Client: My target is a ketosteroid isomerase from Bacteroidota, possibly one domain of it: MRDQSTIIERLIQAAYSGFNTRNINSVLSLVHPDIHWPKAFEGGYVNGRKEVETYWTRQWSEINPIVKTLAIKELEDGRVEVLVYQLVKDLEGNVIFDDNVKHIYEIRDELLFKMVIED

My starting nanobody, numbered sequentially along the chain, is: QVQLVESGGGLVQAGDSLRLSCAASGRPYDRPAMAWFRQAPGKEREFVAAIVMINGRTYYADSVRGRFTISKDNAKNTVNLRMNSLKSEDTAIYYCAAASSYSRDRVSLIEQYDYWGQGTQVTVSS

Folding the sequences together gives this model.
Amino acid sequence: MRDQSTIIERLIQAAYSGFNTRNINSVLSLVHPDIHWPKAFEGGYVNGRKEVETYWTRQWSEINPIVKTLAIKELEDGRVEVLVYQLVKDLEGNVIFDDNVKHIYEIRDELLFKMVIED
Amino acid sequence: QVQLVESGGGLVQAGDSLRLSCAASGRPYDRPAMAWFRQAPGKEREFVAAIVMINGRTYYADSVRGRFTISKDNAKNTVNLRMNSLKSEDTAIYYCAAASSYSRDRVSLIEQYDYWGQGTQVTVSS
């Protein structure tokens, strides 16, 4: 019987793999229909799978972000903290961002429900 | 191509607070790091504070740590500097700056910043 932390780890790793490979259908299947997702370099949020799909598709046409999970930690309130190495390049290969960030997730029904970016 | 416009400067007394705002064109992708620098008469422009537009990480010069707070609003394309407990040595022209790339080790270096505002005067008197 798999425990909850293994399920969460696989969800996060699959979501980042889909994001990194631009496999939009794969990553959309891992987010909740009511997903609340931040527009990192644009500000504000998108809500629901259709808005997230539009946002990620546009983002990938403007920049080339890659995310790598460094650590996963369950917080006391049940949220999940992911320490992420993020490398962002423009479409010409120039580095825009090269540092760690934290992705704080709320997970519902084994799907990504809400994310907040923290340092 | 990134344009920066500062506002909020003025004359205040020592101990007062003041809030500077920087309106920025372009997207956070164009300027992943934004900062405040300042220049007092006869001195070189010096780093004050920086903020990373994706994760909100902040950096401060030792002379302002604990008194100044840098913040951002990506939806409004603004970066703000709240200055508390102002001292006469804080008197300077304050410049908003933006960098086209970010890495941790270079964020306080003046040569990292490609875009600059025209500056706003802050004068702290007794």

Where does it sit?

Consultant: Its CDR1 covers the target's loop residues Phe41, Glu42 and Ile63 and helical Gln59 and Glu62. CDR2 reaches Ala40, Phe41, Phe97, Val101 and Asp119, while CDR3 follows the target strand from Ile96 to Asp99. All structures and outcomes here are computed predictions, untested by experiment.

Client: What do Pro28Met, Pro32Met and Val52Met do together?

Consultant: The design is predicted to bind far worse. Both CDR1 prolines originally touch the target's Phe41, and CDR2's Val52 meets Phe97. No reliable pose emerges with the methionines, which may loosen CDR1 or crowd the interface.

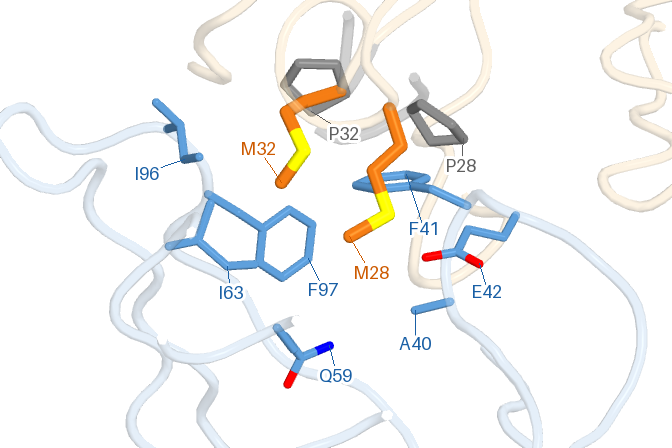
Pro32Met and Pro28Met near target Phe41, Glu42 and Ile96, with old side chains gray, new ones orange and target residues blue. Throughout, dashed lines are the polar contacts of just the one model drawn; some don't hold up in repeat predictions, and the text doesn't count them.

Client: And Arg104Tyr in CDR3?

Consultant: That swap alone is strongly disfavored by the calculation. Arg104 forms a salt bridge with the target's Asp99, which neutral tyrosine cannot replace. The pose becomes uncertain, suggesting that this charge pair anchors CDR3.

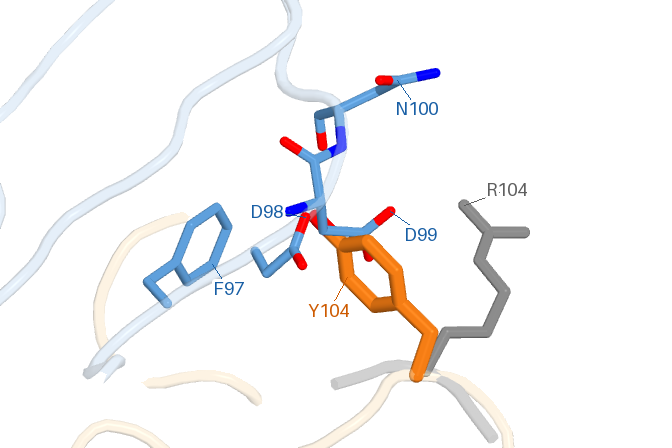
Arg104Tyr, overlaid on the earlier pose, near target Asp98 and Asp99.

Client: What about Asn55Thr in CDR2?

Consultant: It is expected to enhance affinity. Threonine keeps asparagine's contact with the target's Val101 and adds Asp119, while the binder's Ile54 gains Ile117. A branched side chain with a methyl group may suit this partly hydrophobic surface. This becomes the working design.

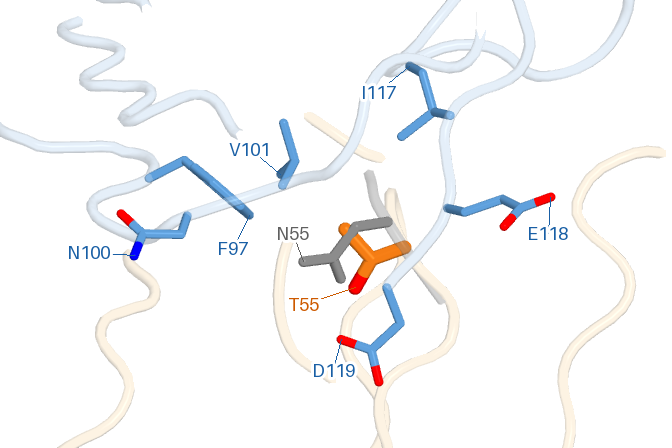
Asn55Thr near target Val101, Ile117 and Asp119.

Client: Does Ser103Arg in CDR3 change anything?

Consultant: Predicted binding is about the same. Serine only grazes the target's Asp98, whereas arginine forms a salt bridge with it. However, the binder's Pro28 loses Glu42 and Thr55 loses Asp119, perhaps offsetting that gain. The swap is not kept.

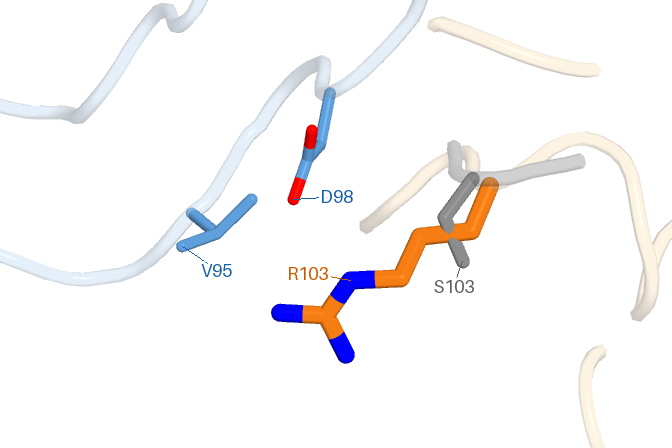
Ser103Arg near target Val95 and Asp98.

Client: How about Pro28Lys, Tyr29His and Tyr102Thr?

Consultant: The calculation heavily disfavors them. In the working design, Pro28 and Tyr29 lie against the target's Phe41, and Tyr29 hydrogen-bonds to Glu62. Tyr102 covers Phe97, hydrogen-bonds to Asp99 and pairs its backbone with Ile96 and Asp98. No dependable pose remains, possibly because both CDR1 and CDR3 lose hydrophobic surface.

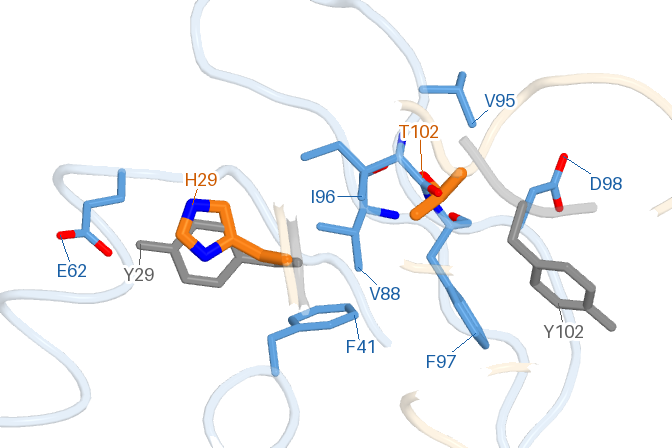
Tyr29His and Tyr102Thr, overlaid on the earlier pose, near target Phe41, Glu62 and Phe97.

Client: And Tyr29Phe, Ser101Asp and Tyr102His?

Consultant: Expect a large drop in affinity. The model cannot settle on a pose, though the chemistry suggests reasons. Phenylalanine lacks Tyr29's hydroxyl for the target's Glu62, and histidine is shorter than Tyr102. CDR3's Ser101 hydrogen-bonds to the backbone of target Val95, and aspartate brings negative charge toward an already acidic strand.

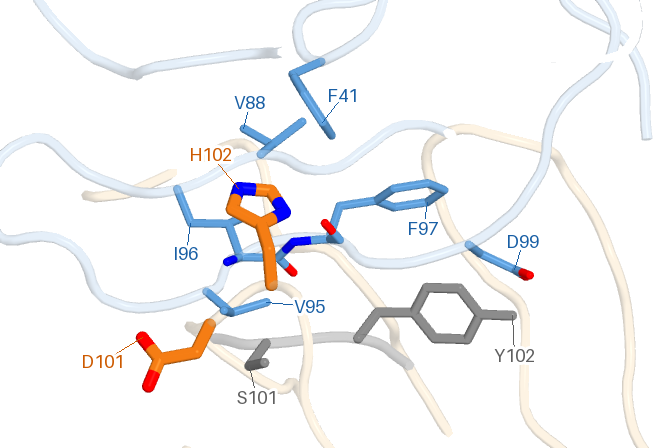
Tyr102His and Ser101Asp, overlaid on the earlier pose, near target Val95, Phe97 and Asp99.

Client: What happens with Tyr29Ala, Arg57Lys and Ser100Phe?

Consultant: This design is predicted to bind much worse. Ala29 touches the target's Phe41 and bonds to its backbone, but gives up Glu62 and Ile63. In CDR2, Lys57 trades arginine's salt bridge with target Asp119 for one with Asp99. CDR3's Phe100, like serine, only skims Ile96. The lost tyrosine contacts are a plausible cause, but no swap is isolated.

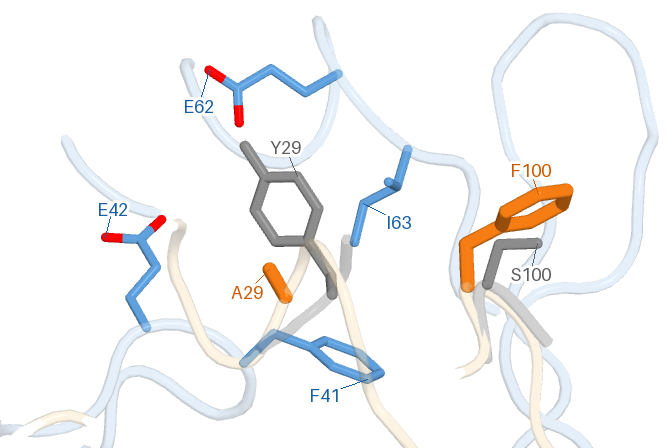
Tyr29Ala and Ser100Phe, with target Phe41, Glu62 and Ile63.

Client: What about Met53Trp with Ile54His in CDR2?

Consultant: The pair is favored by the calculation. Met53 has no steady target contact, whereas tryptophan rests against the target's Phe41 and hydrogen-bonds to its backbone. His54 keeps Ala40, Phe41 and Phe97, exchanging Ile117 for a hydrogen bond to Gln86. The binder's Thr55 gains Phe97 but loses Asp119, and Pro28 loses Glu42. Either new ring could explain the gain, and both enter the working design.

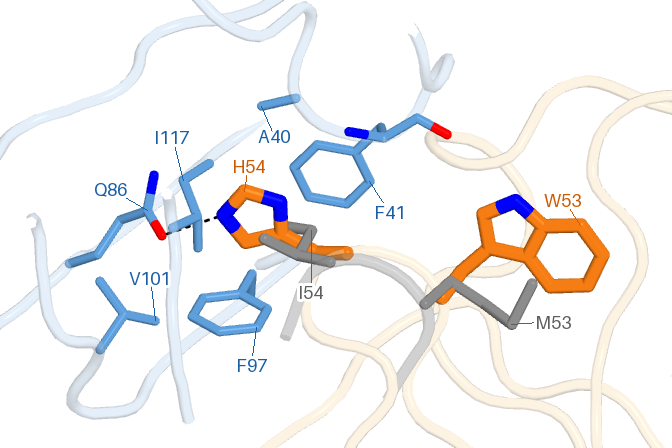
Ile54His and Met53Trp near target Phe41, Gln86 and Phe97.

Client: And Pro32Ala, His54Met and Ser103Arg?

Consultant: Together they are predicted to bind better. Met54 drops the hydrogen bond to the target's Gln86 but regains Ile117, and its flexible chain may fit this largely hydrophobic patch well. Ala32 only brushes Ile96, where proline sits firmly, and Arg103 now lies against Val95.

Elsewhere in the binder, Arg31 gains a hydrogen bond to the Phe41 backbone as Trp53 loses its own. Pro28 and Thr55 recover their lost contacts, while Arg27 loses its salt bridge with target Glu62. All three swaps are carried forward.

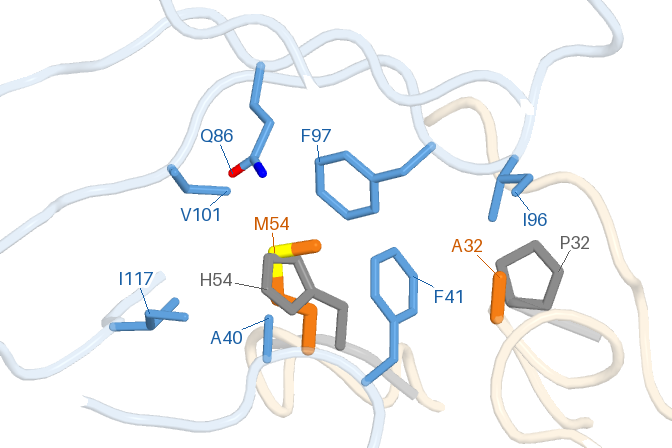
His54Met and Pro32Ala near target Phe41, Ile96, Phe97 and Ile117.

Client: What if Arg103Ser restores the serine?

Consultant: Predicted affinity hardly moves. Contact with the target's Val95 gives way to a faint touch on Asp98. The previous gain therefore probably comes from Pro32Ala, His54Met or both. The working design retains Arg103.

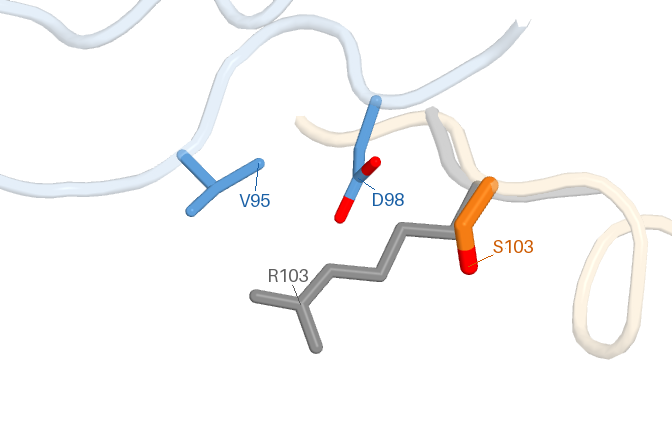
Arg103Ser near target Val95 and Asp98.

Client: How do Pro28Ala, Arg31Tyr and Met54Tyr fare?

Consultant: They are expected to reduce affinity sharply. Ala28 preserves proline's contacts, and Tyr54 adds the target's Val101 and a hydrogen bond to Gln86. But Tyr31 loses arginine's bond to the Phe41 backbone, Tyr29 loses its bond to Glu62, and Thr55 and Arg103 slip off target Asp119 and Val95. The bulky rings may displace the loops, outweighing the added contacts.

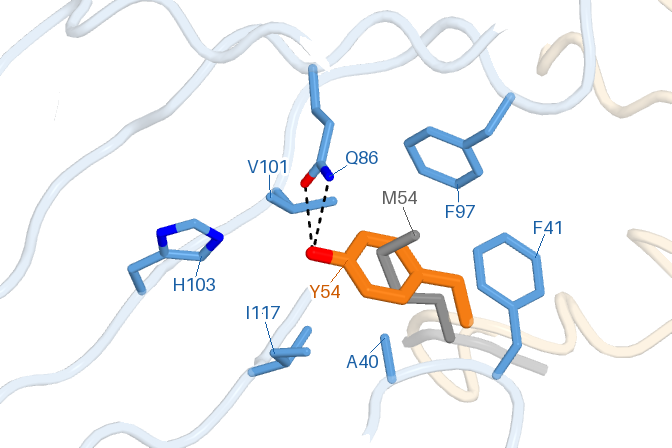
Met54Tyr near target Phe41, Gln86, Phe97 and Val101.

Client: And Tyr29Glu with Arg57Asn?

Consultant: Predicted binding is far worse, with no trustworthy pose. Glutamate replaces an aromatic ring with negative charge beside the target's Glu62, and asparagine cannot keep Arg57's salt bridge with Asp119. Both plausibly clash with the needs of an acidic site.

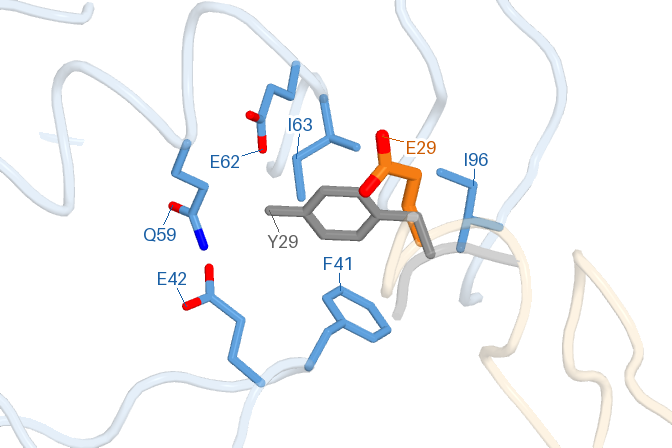
Tyr29Glu near target Phe41, Glu62 and Ile63.

Client: What about Ala32Ile, Ser101Phe and Arg103Trp?

Consultant: The calculation disfavors them by a wide margin. Ile32 presses closer to the target's Phe41, Phe101 trades serine's bond to Val95 for contact with Ile96, and Trp103 moves from Val95 to Asp98. Meanwhile, the binder's Tyr102 loses its backbone bond to Asp98, Val52 leaves Phe97, and Arg104 sits less snugly against Asp99. The added bulk may pry CDR3 from the strand.

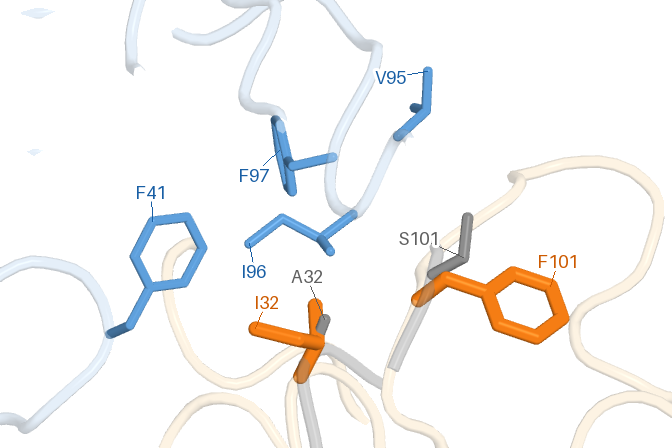
Ser101Phe and Ala32Ile near target Phe41, Val95 and Ile96.

Client: And Pro28Ile with Arg103Phe?

Consultant: A steep loss of affinity is expected. Pro28 touches the target's Phe41 and Glu42, and Arg103 touches Val95, but the new design has no reliable pose to explain the loss. Since serine serves equally well at 103, suspicion falls on the lost proline or the added aromatic ring.

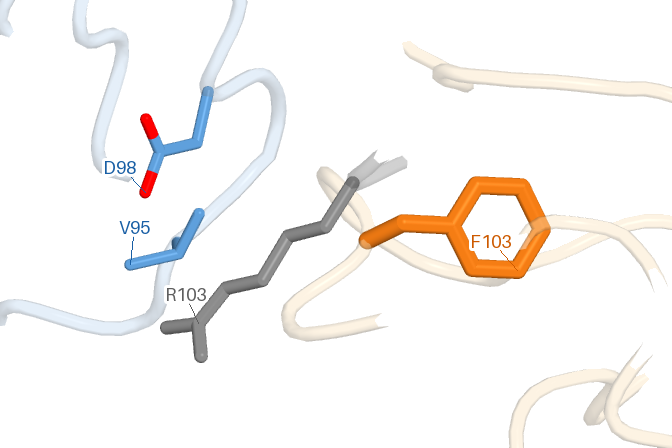
Arg103Phe, overlaid on the earlier pose, near target Val95 and Asp98.

Client: What do Tyr29Phe, Ala32Tyr and Ser101Asp give?

Consultant: This design is predicted to bind far worse, and its placement is uncertain. Tyr29Phe and Ser101Asp again alter the hydrogen-bond partners of the target's Glu62 and Val95. Tyr32 may also crowd Phe41 and Ile96, which alanine only grazes.

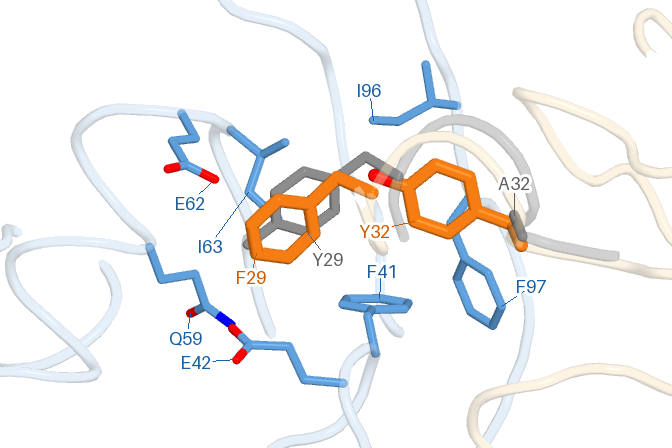
Tyr29Phe and Ala32Tyr near target Phe41, Glu62 and Ile96.

Client: How about Pro28Ala, Tyr29Trp and Ser100Glu?

Consultant: They are expected to reduce affinity, though less drastically. Trp29 keeps tyrosine's packing and adds the target's Ile96, but lacks the hydrogen bond to Glu62. Ala28 keeps proline's contacts, Glu100 stays peripheral, and the binder's Trp53 takes over Arg31's bond to Phe41. The missing hydroxyl or the added negative charge could be responsible.

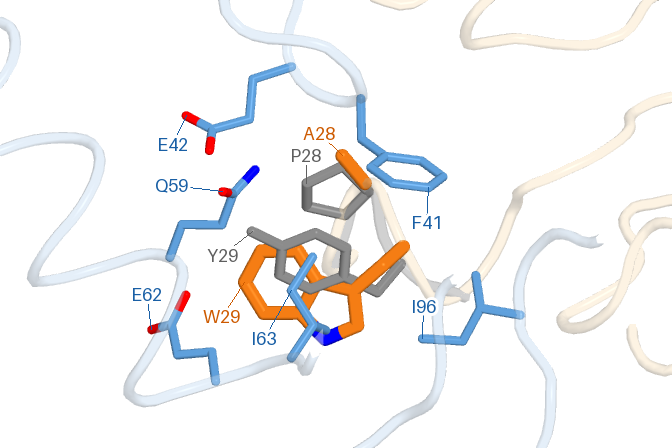
Tyr29Trp and Pro28Ala near target Phe41, Glu62 and Ile96.

Client: Which design is best overall?

Consultant: The one carrying Pro32Ala, Met53Trp, Ile54Met, Asn55Thr and Ser103Arg, which has a confidently modelled interface and is predicted to bind far better than the start: QVQLVESGGGLVQAGDSLRLSCAASGRPYDRAAMAWFRQAPGKEREFVAAIVWMTGRTYYADSVRGRFTISKDNAKNTVNLRMNSLKSEDTAIYYCAAASSYRRDRVSLIEQYDYWGQGTQVTVSS

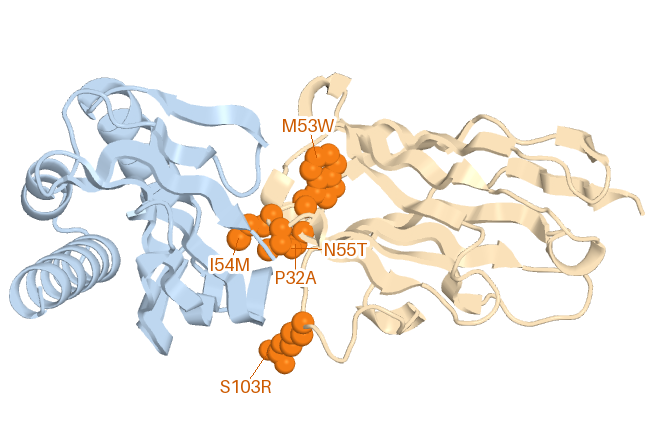
The whole final complex, with the target pale blue, the binder pale orange and side chains that differ from the start as orange spheres.

Client: So what does this target want from a binder?

Consultant: The predictions favor hydrophobic cover for the target's Phe41 and Phe97, with charged and polar partners for the surrounding acids. In CDR1, that means Pro28 and Tyr29 against Phe41, the tyrosine hydroxyl toward Glu62, Arg31 at the Phe41 backbone and a small residue at 32. In CDR2, it means Val52 on Phe97, a flexible hydrophobic Met54, compact Thr55, and Arg57 facing Asp119. Trp53 arrives with a gain but has no steady contact in the end.

In CDR3, they favor small Ser101, Tyr102 paired with the target strand, and Arg104 facing Asp99, while 103 accepts serine or arginine. Avoid losing Arg104 and, on weaker evidence from combined swaps, replacing Pro28 or either contact tyrosine, adding negative charge near the target's acids, or putting bulky side chains at 32, 101 and 103.